Scientist: How can a nanobody grip a site that mixes charged side chains with a greasy patch, without burying charges unpaired? The target is an ester cyclase from Sphingomonadaceae, and numbering is sequential along each chain.

Target: MSDLESIYRRYLAQCNERKFDELGEFMHDQLQLNGKAISRAGFADRLHSLIDAVPDFRWDLIDLVSSGCKLAVRNRTSGTPRTQWQGVEPNGNSVAVTELVFYTYRDGKIAEIWVLFDLAAIRAQLS

Starting nanobody: QVQLQESGGGLVQAGGSLRLSCAASGTISPLRIRGWYRQAPGKEREFVATIRGDGVANYADSVKGRFTISRDNAKNTVYLQMNSLKPEDTAVYYCAVILDYYGYGDEDSDYWGQGTQVTVSS

Backbone model:
């Protein structure tokens, strides 16, 4: 298991435990998210907003590839929305969709995140 | 649709105070994170403060101790109390509803107000 793989697995476990305000071990206090600067606190706010909408949300690691300071990840993400999410009203259905993420690490901590969700699949599963 | 309207901006001397308001029309879950951002001339828009549905607030380092964000869910309104204002605080201030957990997507992402000018004279 590569160093980045073991670090990422611990990070993902913290996310599944909702320890979003304790991510300083894993990410810099300033980072890039999808091409925009964001603080670690601002990123945690985004994760809190997700859990507020989808309280049972869960990341399951399916696959990863690392090279140098880069990590590419394929997660299965799932949950049951309780409020409007991604522009769609909840209907009691659960969703399970693919999440693809590219991370760049600097000094062992996340410095950059590019994430893509399958929004069309989310909307289809909630229709 | 959701519309956000800022108010309370203006001209104030350094050391003074202003209180910004952001009223929302339309339906927003009270769990949504609300925020304030600002953009000075020639600079990128920057984070100022957020407040979560449970009341936890986060601030940019440059405003900690001087600015306070609060919300009144009954009025669907968020406030930014700005004390000890400095010329560096001069900017257009925008309020936002944070919808996208990763900042991904623009049509299914955050809603933004049109902004209110704050000018702090020396």
């Amino acid at each position: 298991m590569s160093d980045l793989e073991s670090i990422y697995r611990r990070y993902l476990a913290q996310c599944n435990e909702r320890k979003f305000d304790e991510l300083g071990e894993f990410m810099h206090d300033q980072l890039q998210l999808n091409g925009k600067a964001i603080s670690r606190a601002g990123f945690a706010d985004r994760l809190h907003s997700l859990i507020d909408a989808v309280p049972d949300f869960r990341w399951d690691l399916i696959d990863l590839v690392s090279s140098g300071c880069k990590l590419a990840v394929r997660n299965r993400t799932s949950g049951t929305p309780r409020t409007q999410w991604q522009g769609v009203e909840p209907n009691g259905n659960s969703v399970a969709v693919t999440e693809l993420v590219f991370y760049t690490y600097r000094d062992g901590k996340i410095a950059e995140i590019w994430v893509l969700f399958d929004l069309a699949a989310i909307r289809a599963q909630l229709s | 649709q959701v519309q956000l309207q800022e108010s309370g901006g203006g001209l104030v001397q350094a050391g003074g105070s202003l209180r910004l308001s952001c009223a929302a029309s339309g339906t927003i879950s009270p769990l949504r994170i609300r925020g304030w951002y600002r953009q000075a001339p020639g600079k990128e828009r920057e984070f100022v403060a957020t407040i979560r549905g449970d009341g936890v607030a986060n601030y940019a380092d440059s405003v900690k101790g001087r600015f306070t964000i609060s919300r009144d869910n009954a009025k669907n309104t968020v406030y930014l109390q700005m004390n000890s204002l400095k010329p560096e605080d001069t900017a257009v201030y925008y309020c936002a509803v944070i919808l996208d957990y990763y900042g991904y997507g623009d049509e299914d992402s955050d809603y933004w107000g049109q902004g209110t000018q704050v000018t702090v004279s020396s």

Colleague: It needs to match charges and hydrogen bonds while fitting the nonpolar surface. Every structure and outcome here is computed, and none is an experimental measurement.

Scientist: Suppose the binder carries R52Q in CDR2 and I98N in CDR3. Does it become a poorer binder?

Colleague: Yes, a far poorer one, by prediction. Binder R52 forms a salt bridge with target D21 and both hydrogen-bonds to and rests against H48. Binder I98 lies against target R46. Losing the charge or the nonpolar contact could be responsible, but the variant has no reliable pose to inspect.

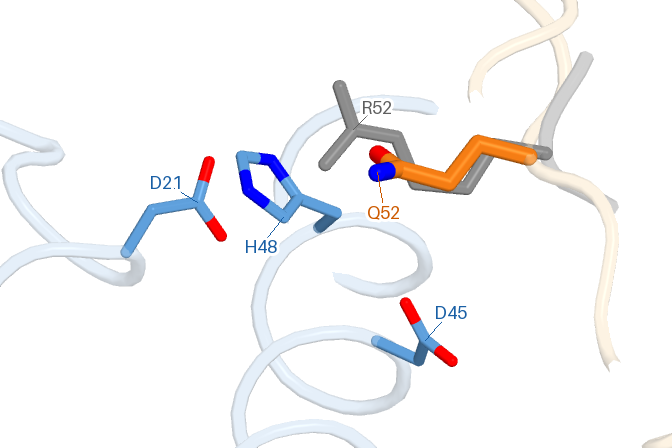
R52Q laid onto the earlier pose near target D21, D45 and H48, with the old side chain gray, the new one orange and target residues blue. Each close-up shows one of several predicted models, with close polar atoms joined by dashes; the text counts only contacts that most of the models share.

Scientist: Would Y101H with D108P, both in CDR3, mature affinity?

Colleague: No, predicted affinity stays flat, so the incumbent remains. Binder 101 trades packing on target L50 and F117 for packing on R46, while neither residue at binder 108 makes lasting contact. Those tyrosine contacts seem replaceable.

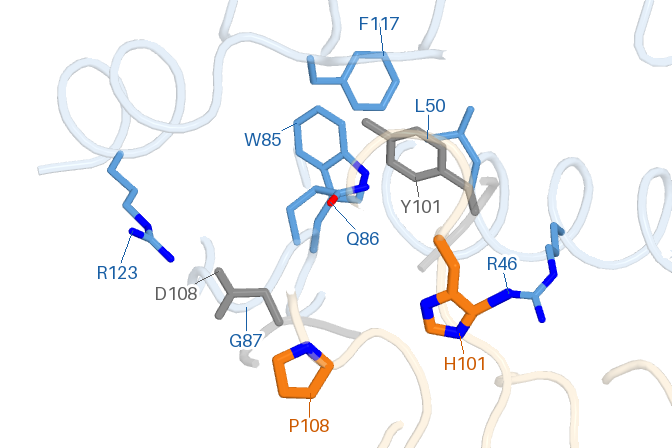
Y101H and D108P, with target residues including R46, L50 and F117.

Scientist: How does I98D with Y101L, also in CDR3, change affinity?

Colleague: It probably lowers it, and no dependable pose emerges. Like asparagine earlier, aspartate puts a polar group where binder I98 packs against target R46. That may be the cost, though the leucine, which removes the ring touching target L50 and F117, could contribute.

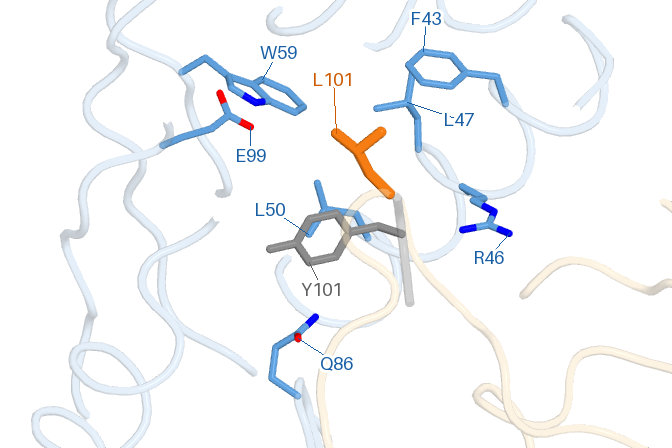
Y101L, with target residues including F43, R46, L47 and L50.

Scientist: Should I expect R52T with N58G, in CDR2, to leave binding intact?

Colleague: Expect it to get much worse. The model cannot place this variant with confidence. Threonine lacks arginine's charge and reach toward target D21, and glycine removes the side chain that hydrogen-bonds to target D45.

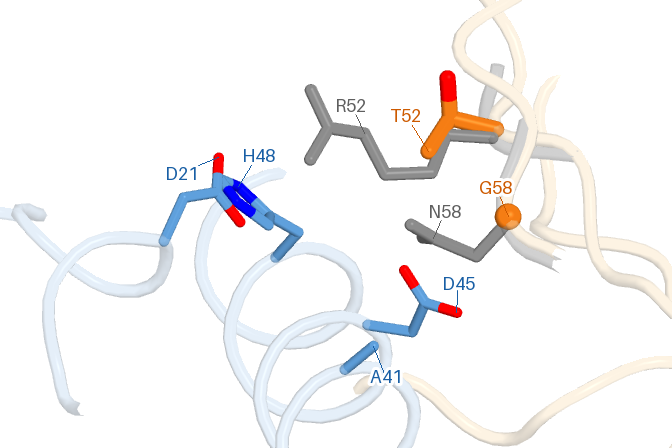
R52T and N58G laid onto the earlier pose near target D21, D45 and H48.

Scientist: How would you describe the impact of R32T, R52K and L99T, one in each CDR?

Colleague: Negative, most likely, and the pose is uncertain. In the incumbent, R32 hydrogen-bonds to the backbone of target Q84, and L99 only grazes target S49. Lysine keeps the charge at binder 52 without arginine's flat, hydrogen-bonding head, but these changes come together, so I can't single it out.

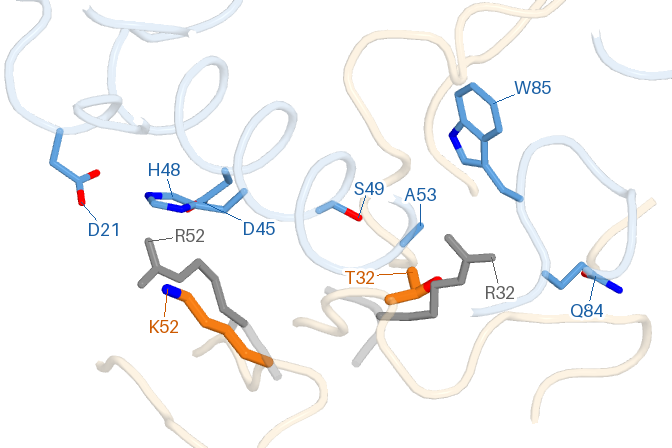
R52K and R32T, with target residues including D21, H48 and Q84.

Scientist: Classify the effect on binding of I33V in CDR1 with Y104P in CDR3.

Colleague: Greatly increased in the prediction, making this the incumbent. Binder V33 keeps the packing on target D45 and S49. Position 104 gives up target L119 and, as proline, brushes L33, K36 and R46. Binder D100 gains packing on target L50 and a hydrogen bond to Q86, and binder Y101 reaches target F43. Proline may favor a better-fitting loop shape, though neither change is isolated.

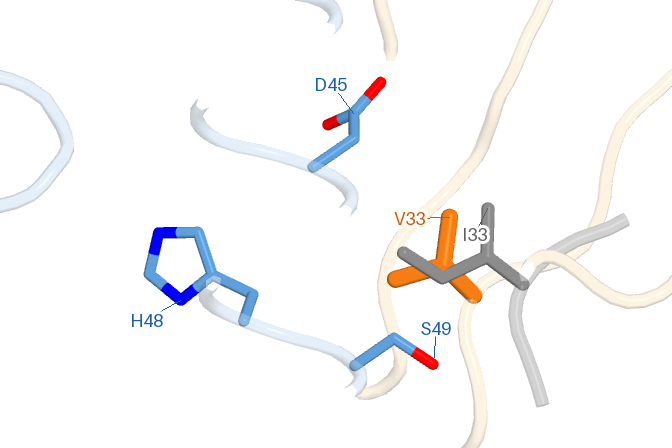
I33V, with target D45, H48 and S49.

Scientist: Suppose it now carries L31S in CDR1, plus Y101I and G105P in CDR3. Is it a poorer binder?

Colleague: No, it is predicted to be better, and all three carry forward. In the previous incumbent, Y101 hydrogen-bonds to target W59 and E99. Isoleucine cannot, and settles against target F43, R46 and L47. Binder Y102 picks up the bond to target W59 and packs on L50 and F57, so the smaller neighbor may make room for it. Binder 31 and 105 touch only lightly, before and after.

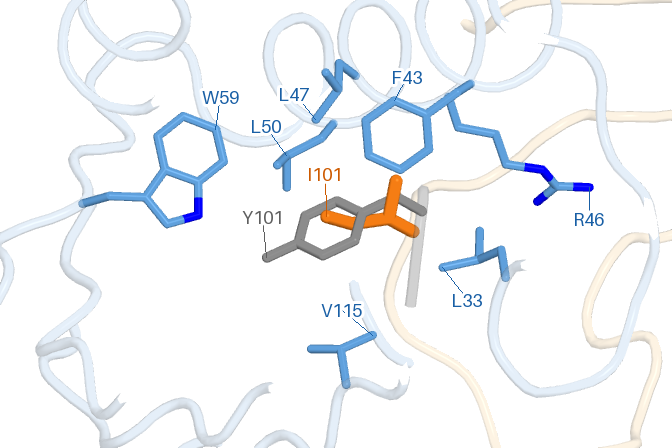
Y101I, with target residues including F43, R46, L47 and W59.

Scientist: Would S29T in CDR1 with D110E in CDR3 mature affinity?

Colleague: No, it erodes predicted affinity. Binder 29 still sits against target T83, but E110 loses the salt bridge that aspartate makes with target R46. Binder R32 also loses a bond to the backbone of target S49. Glutamate keeps the charge, so its extra length may misplace it.

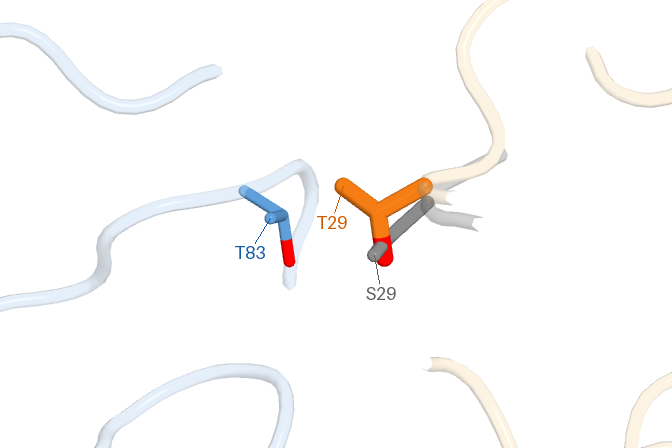
S29T, with target T83.

Scientist: How does R52Y in CDR2 with Y102R in CDR3 change affinity?

Colleague: It probably lowers it sharply. The binder adopts a different pose, with Y52 near target Q86 and R123 and the salt bridges to target D21 and D45 gone. Binder R102 pairs with target E99 but loses tyrosine's contacts with F57, W59 and V115. That new charge pair apparently cannot make up the losses.

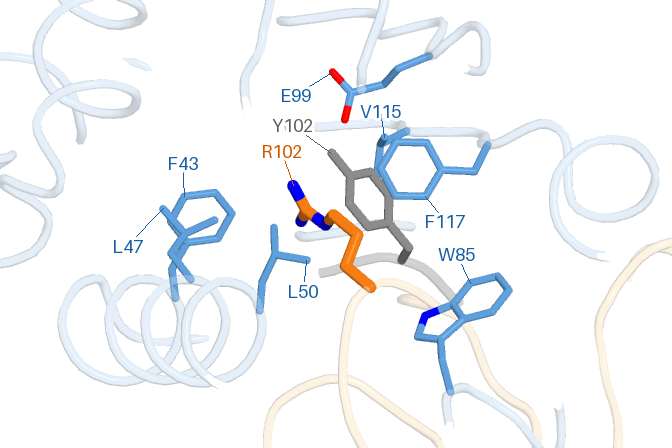
Y102R, with target residues including L50, W85, E99 and F117.

Scientist: Should I expect I101F with Y102I, in CDR3, to leave binding intact?

Colleague: No, expect a large drop. Binder F101 keeps isoleucine's contacts and adds target L50, but I102 retains only target F117, losing the hydrogen bonds to W59 and E99. The pose shifts, and binder R52 parts from target D45. A ring at 101 seems no substitute for tyrosine at 102.

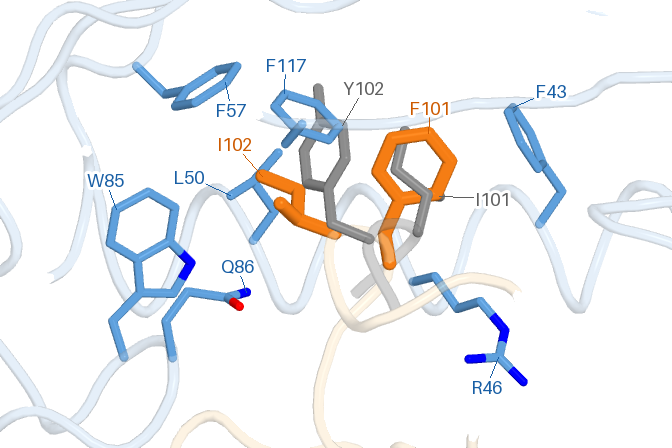
Y102I and I101F, with target residues including F43, L50, F57 and F117.

Scientist: What is the impact of R32F in CDR1 with D106G in CDR3?

Colleague: Strongly negative, most likely. Binder R32 hydrogen-bonds to target S49 and the Q84 backbone, whereas phenylalanine merely leans on Q84. Binder 106 loses a faint touch on target K36. The pose moves, and binder I98 and L99 lose their backbone bonds to target S49, suggesting that the arginine helps hold both loops in place.

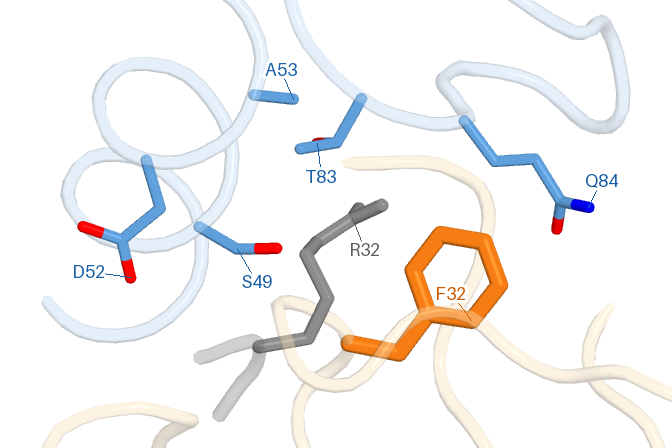
R32F, with target residues including S49, D52 and Q84.

Scientist: Classify the effect of G103S with E107G, both in CDR3.

Colleague: Predicted binding is increased, and this becomes the incumbent. Binder 103 swaps a glancing contact with target N34 for others with L33 and R46, and binder 107 makes no persistent contact either way. Their own contacts don't explain the gain, but binder P105 now packs on target L33 and I38, perhaps because the loop resettles.

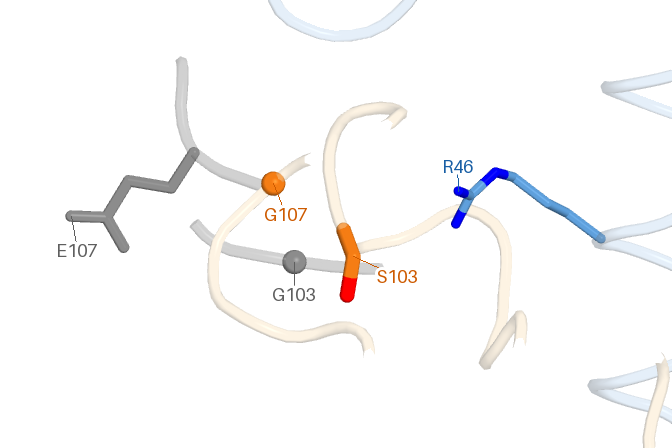
G103S and E107G, with target R46.

Scientist: Suppose Y102I and P104V are present in CDR3. Is it a poorer binder?

Colleague: Yes, much poorer in the model. Binder I102 finds nonpolar partners in target L50, F57, W85 and F117, but cannot hydrogen-bond to W59 or E99. Valine at binder 104 loses proline's packing on target N34 and K36, and the pose shifts. Greasy contact alone seems insufficient at 102, though losing the proline may matter too.

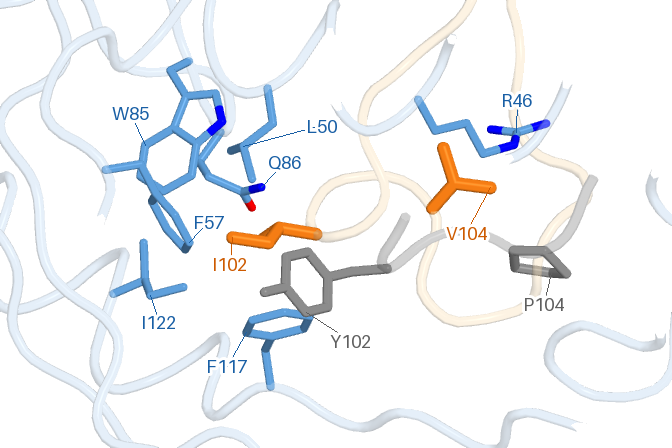
Y102I and P104V, with target residues including R46, L50, F57, W85 and F117.

Scientist: Would R52I in CDR2 with L99T in CDR3 mature affinity?

Colleague: No, predicted affinity falls steeply, with no trustworthy pose. Isoleucine cannot pair with target D21 and D45. Binder L99 bonds to target S49 through its backbone, which threonine could in principle preserve, so the missing arginine is the likelier cause.

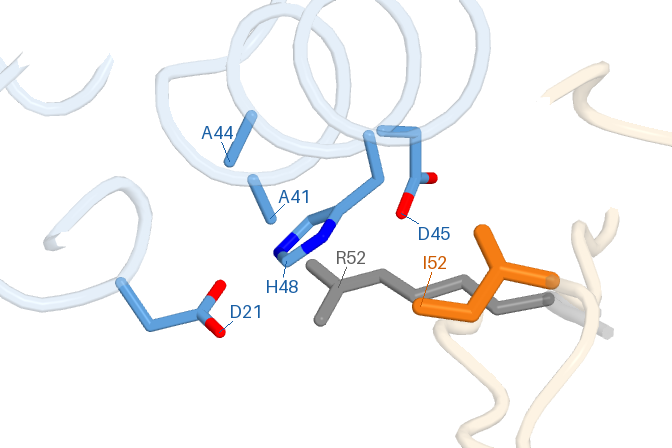
R52I laid onto the earlier pose near target residues including D21, D45 and H48.

Scientist: How does S31Y with R32L, in CDR1, change affinity?

Colleague: It probably lowers it a great deal. In the incumbent, S31 hydrogen-bonds to target D52, which tyrosine only skims. Leucine at binder 32 touches target S49 but lacks arginine's bonds to S49 and Q84. Binder T27 also loses its bond to target E89. This edge appears to reward well-placed donors over bulk.

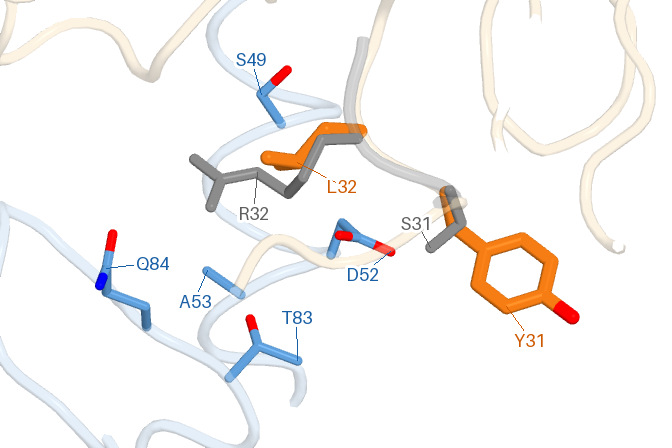
R32L and S31Y, with target residues including S49, D52 and Q84.

Scientist: Which design is best overall?

Colleague: The one carrying L31S, I33V, Y101I, G103S, Y104P, G105P and E107G. It is predicted to bind far better than the start, with a confidently modelled interface.

Final nanobody: QVQLQESGGGLVQAGGSLRLSCAASGTISPSRVRGWYRQAPGKEREFVATIRGDGVANYADSVKGRFTISRDNAKNTVYLQMNSLKPEDTAVYYCAVILDIYSPPDGDSDYWGQGTQVTVSS

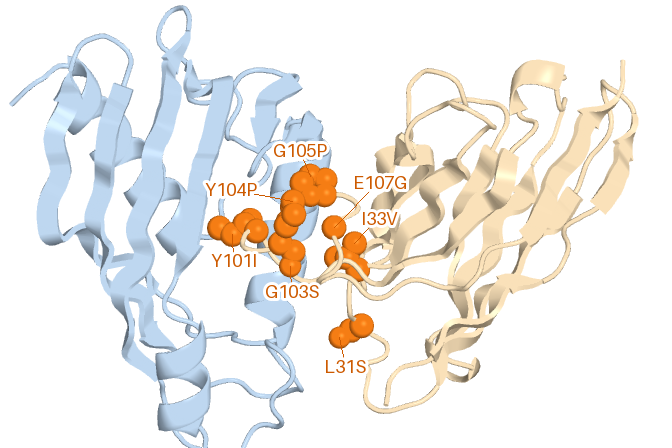
The final complex, with the target pale blue, the binder pale orange and side chains that differ from the start as orange spheres.

Scientist: So what does this target want from a binder?

Colleague: The predictions favor polar anchors around a fitted CDR3. Binder 52 suits arginine, facing target D21, D45 and H48. Binder 32 suits arginine too, donating hydrogen bonds to target S49 and Q84. Binder 110 suits aspartate opposite target R46, with nonpolar binder I98 packing on that same arginine.

In the greasy patch, they favor tyrosine at binder 102, which packs on target F57, V115 and F117 while hydrogen-bonding to W59 and E99. Isoleucine fits beside it at binder 101, and prolines at binder 104 and 105 lie along target L33, N34, K36 and I38.

They argue against replacing either arginine or Y102, making binder 98 polar, or lengthening the acid at binder 110. Because the changes come in groups, each preference is an inference, best supported where different variants agree, as at binder 32, 52 and 102.